How does an antibody grip a surface where greasy side chains sit among charged ones, and much of the hydrogen bonding on offer comes from loop backbone? That is the problem posed by our site on a helix-turn-helix domain-containing protein from Mesorhizobium. Every structure and effect here is predicted, and none rests on a binding measurement.

Here is the target: MPDINATQRTRLLRLKDAIASLRGLNLDHLVSLLTIAADPGLSVNELAEKTNTPQASTSRYVAVLAGRYQTDAAEPPIALVTQEISADDPRRRALYLTPEGHQAIMAIINVDEPTSGTEGEAA

And here is the starting antibody Fv: VH: EVQLQQSGAEIVRSGASVKLSCAASGFTINFQYIHWVKQRPEQGLEWIGWIFPVNGKTAYAPKFQGKATMTADTSSNTAYLQLSRLTSEDTAVYFCNGRGRIAGLLSEDYWGQGTTLTVSS VL: DVLMTQTPLSLPVSLGDQASISCRSSQSLLHSDGYTYLEWYLQKPGQSPKLLIYKGSYLASGVPDRFSGSGSGTDFTLKISRVEAEDLGVYYCFQTLHLPITFGGGTKLEIK

The two are predicted to dock like this:
């Protein structure tokens, strides 16, 4: 049998559900999202440094998280981050979560709380 | 094991309102477009609208403006369709459909089993 | 509104035949992102619709490769290379580029 106890199993299943709600993102997108959540106000260059990732790659991950490569079709993309001109430096663009990004992060970090509508969930 | 489970069949008097439900299991509805689709006997599919539960944004087909109201409760993982001022034209099967749209990929498409609504005089 | 016109309305076939169903949109479904926002669904009697083809030509998970989708900005075709009994039902095209989202009127695939 696995070394994971019943409490740990429940946490794992809730974490899996929270991450599964973000299907379409790869691991690098998720690392970037979590890093922005932990340290709001980073520039893209600063995010690249913190994630040890090339700036060009980091810029692409931010563009995906911001909904820029997705279209404005009848089901528009949802932005999880936004890039705003910094109040401290008008030449600097700072990264923040959108309200939707905040909800995604809270689902991930609050895995100890029961999720509504997951009736019949195995423990 | 992703599932959309819709509420049971309804028989409702003309002029009343009804609220149909669509409960998800195996995923959270937060980042899904939840569509509602109407099908009358021997007729095709009609798009009613969608709701995006995480922010509550909606879009409605013009013919359903004022007739349909879509809501979602993320805490119960359930989407709702309310139909008002019912007439015989509202007698139909109503489907919910969940579609993911993060990063523009469509790899998952889930349909509820349908709810039959009968409007009696 | 984007008008979605399907032809034929009814397509009688024998098992093993090739079948071809057409869908035409009144506006282009090709977006500047390079994707075609056209889907094909099959609805069998008493069931909910099932996705067959998305983005014009991509096969949905679990759909046999005897199904294929093709087309250009306004003209689309669903082909079934060898019709089987499980393929019978009503086929719908569905556009998701323009609001309101619209379906084609359906094509019934049935035995001669």

Numbering runs sequentially along each chain. Antibody residues carry VH or VL, and unprefixed residues belong to the target. We compare each variant with the template, the best design so far.

We begin with VH F31K and Y33D, for which the predicted bond with the target is far weaker than the template's. VH Phe31 rests against Ser21, Leu22, Leu80 and Ala104, while VH Tyr33 lies on Glu75 and Pro76 and hydrogen-bonds to the Pro76 backbone. The variant has no reliable pose, but lysine beside leucines and aspartate beside glutamate are both plausible liabilities.

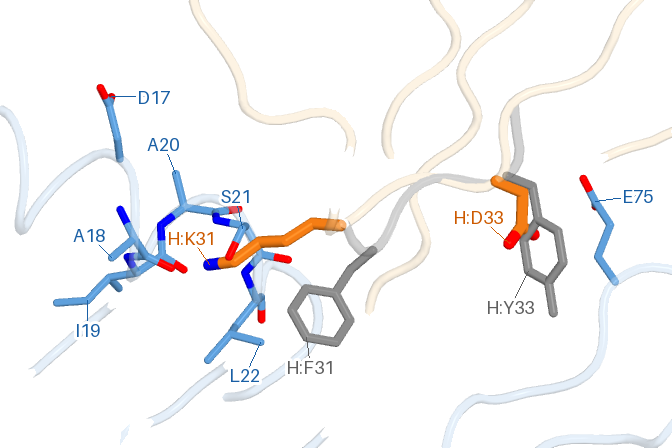
VH F31K and Y33D laid onto the template's pose near Ser21, Leu22 and Glu75, with old side chains gray, new ones orange and target residues blue. In every panel, a dashed line is a polar contact in that particular model; the text counts only contacts that most of the models share.

Versus the template, VH R99Y with VL T96F is predicted to bind worse. Tyrosine cannot reproduce the salt bridge from VH Arg99 to Glu75, and phenylalanine adds bulk where the VL Thr96 backbone bonds to that of Ala74. With the new pose uncertain, either could be responsible.

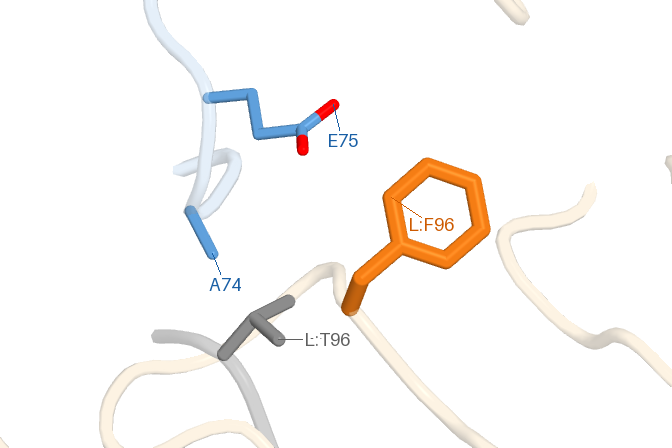
VL T96F beside Ala74 and Glu75.

Combining VH F52N and V54R with VL L99S gives a variant expected to engage the target less strongly. The original side chains touch Ile78, the Glu100 and Gln103 pair, and Ala74, respectively. All turn polar, which may cost nonpolar contact, though no dependable pose shows it.

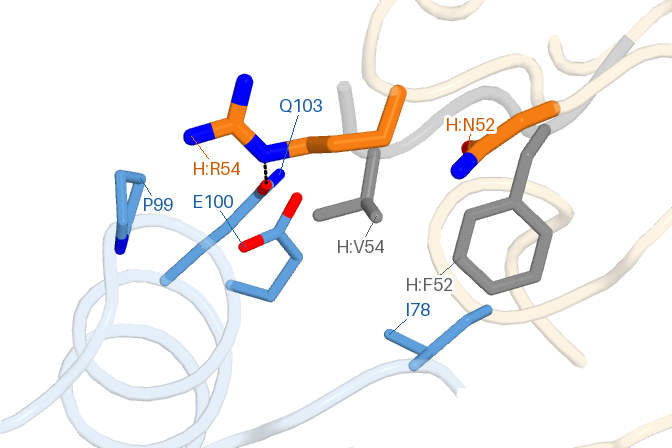
VH V54R and F52N near Ile78, Glu100 and Gln103.

If the antibody acquires VH F31S and Y33F, the modelled complex becomes much less stable. Serine gives up the ring lying against Leu22 and Leu80, and phenylalanine lacks the hydroxyl for bonding to Pro76. The pose is unresolved, and we cannot separate the two effects.

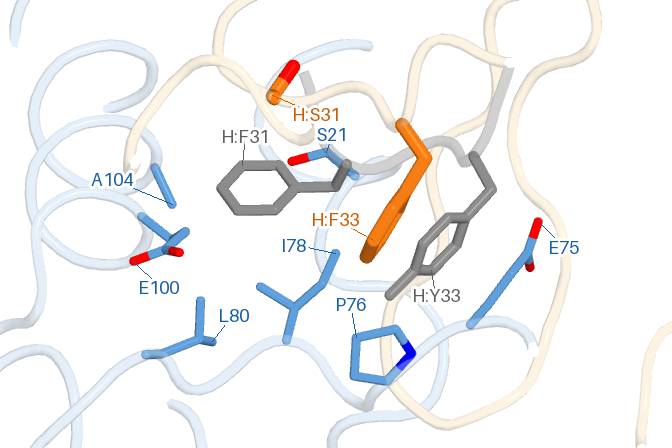
VH Y33F and F31S with Ser21, Glu75, Pro76 and Leu80.

With VH T28H, W50V and I102S, the predicted bond is far weaker. VH Thr28 only grazes Ser21, but VH Trp50 hydrogen-bonds to the Ala74 backbone, and VH Ile102 nestles against Leu22 and Leu25. No trustworthy pose emerges, perhaps because valine cannot donate that bond and serine covers leucines poorly.

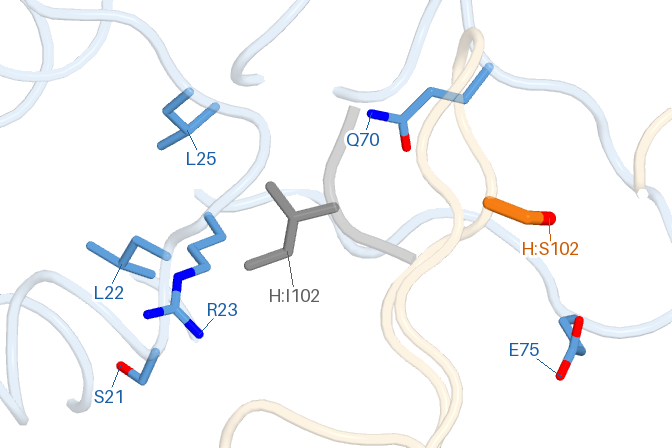
VH I102S laid onto the template's pose near Leu22, Arg23 and Leu25.

Next, VH Y33I, R99G and I102F together bind far worse in the prediction. They remove the tyrosine on Pro76 and an arginine paired with Glu75, and put a ring where isoleucine meets the leucines. Without a settled pose, we cannot apportion the loss.

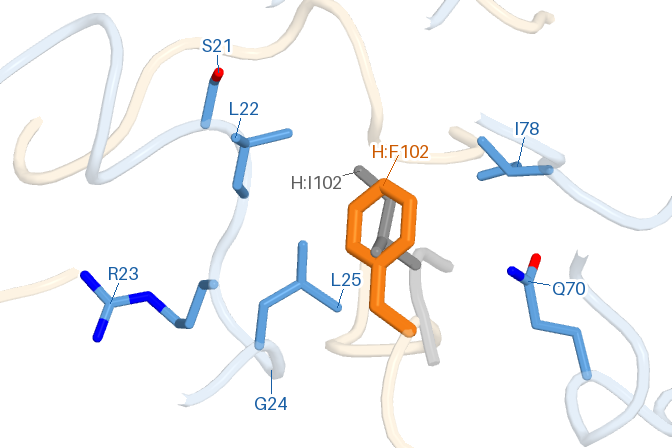
VH I102F near Leu22, Gly24 and Leu25.

The VH N30S and N55L variant is computed to engage the target less strongly than the template. VH Asn30 merely brushes Gln103, whereas VH Asn55 hydrogen-bonds to Glu100. Leucine offers a carboxylate no partner, making it the likelier cause, although the pose is too uncertain to check.

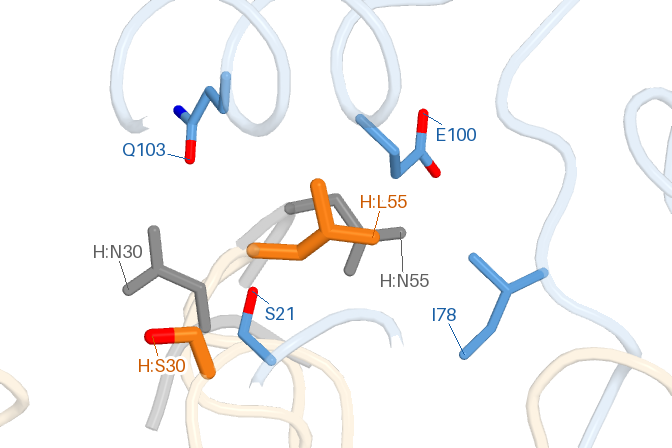
VH N55L and N30S near Glu100 and Gln103.

Given VH Y33I and I102V, we expect a less stable complex. Both sites stay hydrophobic, but one loses its ring and hydroxyl at Pro76, and the other shortens beside Leu22 and Leu25. The model cannot place this variant confidently, so I can only suggest that shape matters as well as greasiness.

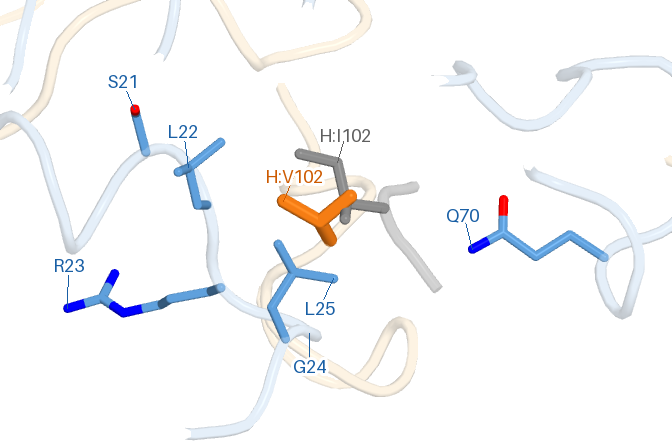
VH I102V laid onto the template's pose near Leu22 and Leu25.

With VH F52L and R101N plus VL I101L, the predicted bond is stronger, and this variant becomes the template. VH Leu52 keeps the contact with Ile78, and VL Leu101 keeps the one with Ala74. VH Asn101 gives up the arginine's salt bridge to Glu75 and sits against Gly24.

The pose shifts, bringing VH Phe31 and VH Tyr33 onto Ile78 and VH Trp50 onto Glu75, while VH Arg99 stops packing on Glu75 and VL Leu97 loses its backbone bond to Ala74. Better coverage of Ile78 may outweigh these losses, but no single substitution can take the credit.

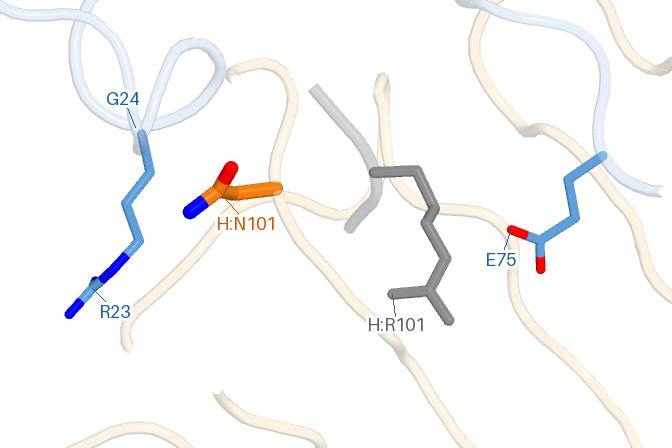
VH R101N with Arg23, Gly24 and Glu75.

Versus that new template, VH Y33F with G100L is predicted to bind better, so we carry both forward. VH Phe33 still covers Glu75, Pro76 and Ile78, though without the hydrogen bond. VH Leu100 lightly touches Arg23, where glycine made no lasting contact.

Again the pose moves: VH His35 trades its bond to Glu75 for the Ala74 backbone, and the VH Trp50 bond passes from the backbone of Ala74 to that of Ala73. Leucine might help by restricting a flexible loop. Since Y33F is tolerated here, the earlier loss with VH F31S may owe more to the serine, though the template differs.

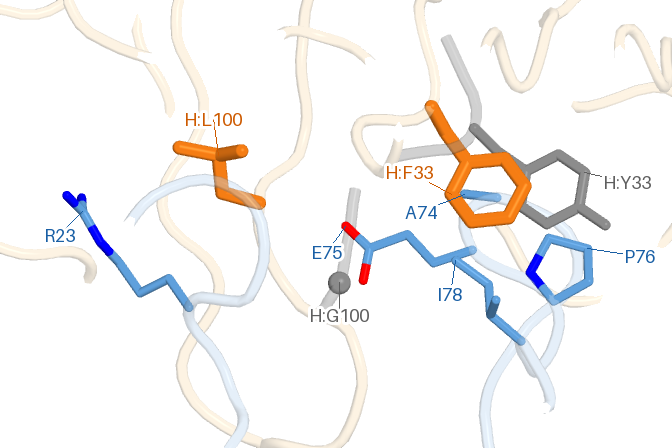
VH Y33F and G100L with Arg23, Glu75, Pro76 and Ile78.

The VH F31V and F33Y variant engages the target more strongly in the model, and takes over as template. The restored tyrosine keeps the ring contacts and regains its bond to the Pro76 backbone. VH Val31 touches only Ser21, where phenylalanine reaches Leu22, Ile78, Leu80, Glu100 and Ala104, but VH Thr28 gains a backbone bond to Asp17. The smaller side chain may let its loop settle closer. Evidently this position can do without a ring.

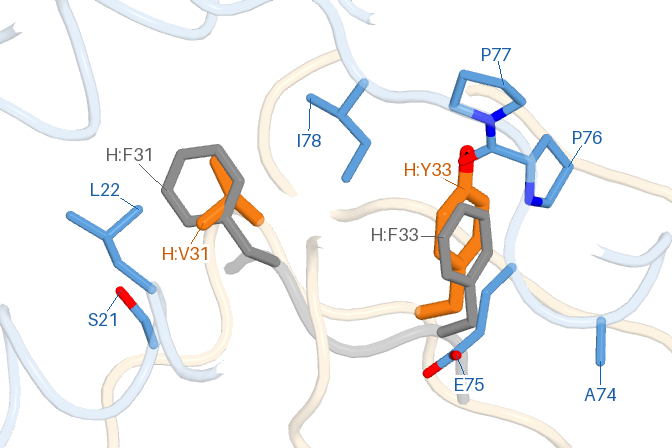
VH F31V and F33Y with Ser21, Leu22, Pro76 and Ile78.

Should the antibody acquire VH N30T and VL L101Y, the complex is predicted to be far less stable. VH Thr30 keeps only a glancing touch on Gln103. VL Tyr101 stays on Ala74 and bonds to the Glu75 backbone, but loses Ala73. VH His35 returns to Glu75, and both it and VH Trp50 lose their backbone bonds. Despite new hydrogen bonds to Ser21 and Gln70, the larger ring may be unseating the target's loop.

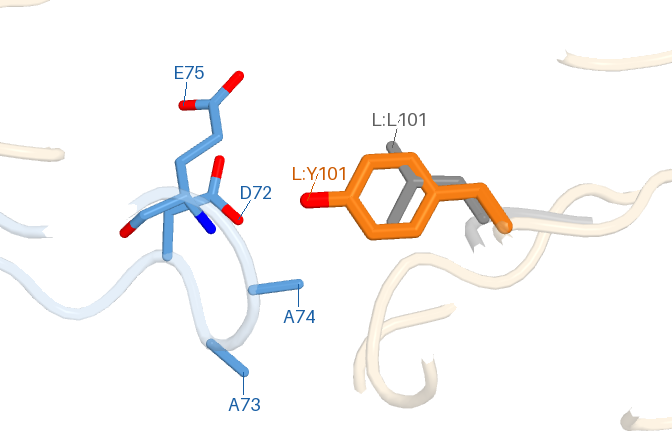
VL L101Y with Asp72, Ala73, Ala74 and Glu75.

With VH R99F and S107Y, the computed bond is far weaker than the template's. VH Arg99 now lies against Glu75, and VH Ser107 just grazes Arg23. No credible pose remains, but as before, removing the positive charge beside Glu75 accompanies a loss.

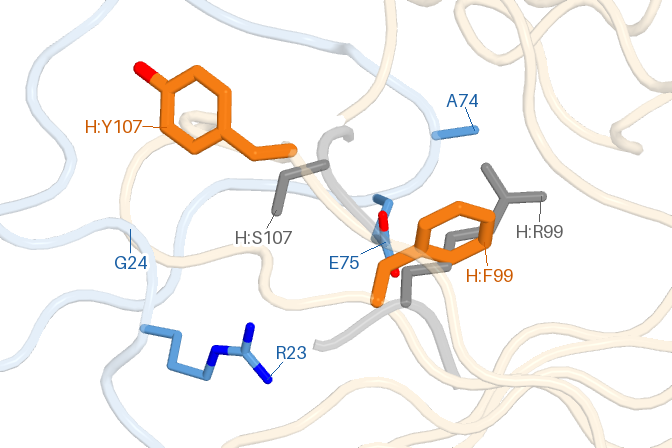
VH R99F and S107Y near Arg23 and Glu75.

Versus the template, VH A103T with VL T96R is expected to bind worse. VH Thr103 bonds to the backbone of Gly24, which alanine only touches, and reaches Tyr69. VL Arg96 replaces threonine's hydrogen bond to Asp72 with salt bridges to Asp72 and Glu75. Yet its backbone bond slips from Ala73 to Ala74, as does that of VH Trp50, and VH His35 reverts to Glu75. That rearrangement may cost more than the charge pairs earn.

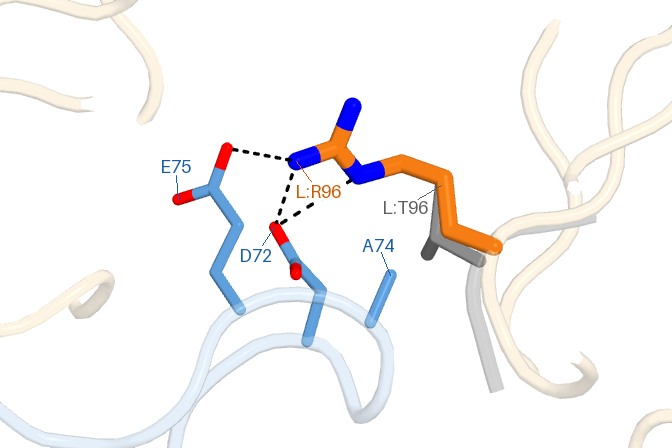
VL T96R with Asp72, Ala74 and Glu75.

The best design overall therefore carries VH F31V, F52L, G100L and R101N, plus VL I101L. It has a confidently modelled interface and is predicted to bind far better than the start.

Its sequence is: VH: EVQLQQSGAEIVRSGASVKLSCAASGFTINVQYIHWVKQRPEQGLEWIGWILPVNGKTAYAPKFQGKATMTADTSSNTAYLQLSRLTSEDTAVYFCNGRLNIAGLLSEDYWGQGTTLTVSS VL: DVLMTQTPLSLPVSLGDQASISCRSSQSLLHSDGYTYLEWYLQKPGQSPKLLIYKGSYLASGVPDRFSGSGSGTDFTLKISRVEAEDLGVYYCFQTLHLPLTFGGGTKLEIK

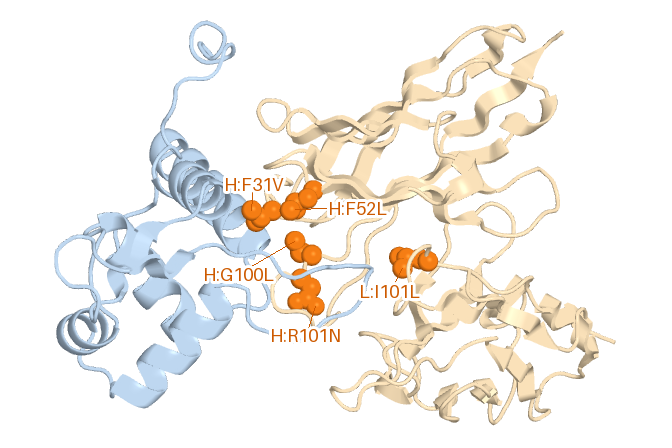
The final complex, with the target pale blue, the antibody pale orange and side chains that differ from the start as orange spheres.

So what does this target want? Bearing in mind that substitutions always come in groups, the predictions favor holding its Ala73 to Pro76 loop by the backbone, through VH His35, VH Trp50 and VL Thr96. They favor an aromatic ring at VH 33, with tyrosine adding a bond to Pro76. Aliphatic side chains suit the nonpolar spots: VH Leu52 on Ile78, VH Ile102 on Leu22 and Leu25, and VL Leu101 on the alanines. VH Val31 and VH Leu100 fit beside Ser21 and Arg23.

Among the polar partners, the predictions favor keeping VH Arg99 near Glu75 and VH Asn55 on Glu100, while VH 101 can be neutral. They argue against lysine or serine at VH 31, reshaping VH Ile102, and bulky residues at VL 96 or VL 101. An extra salt bridge or hydrogen bond seems a poor trade if it disturbs the hold on that loop.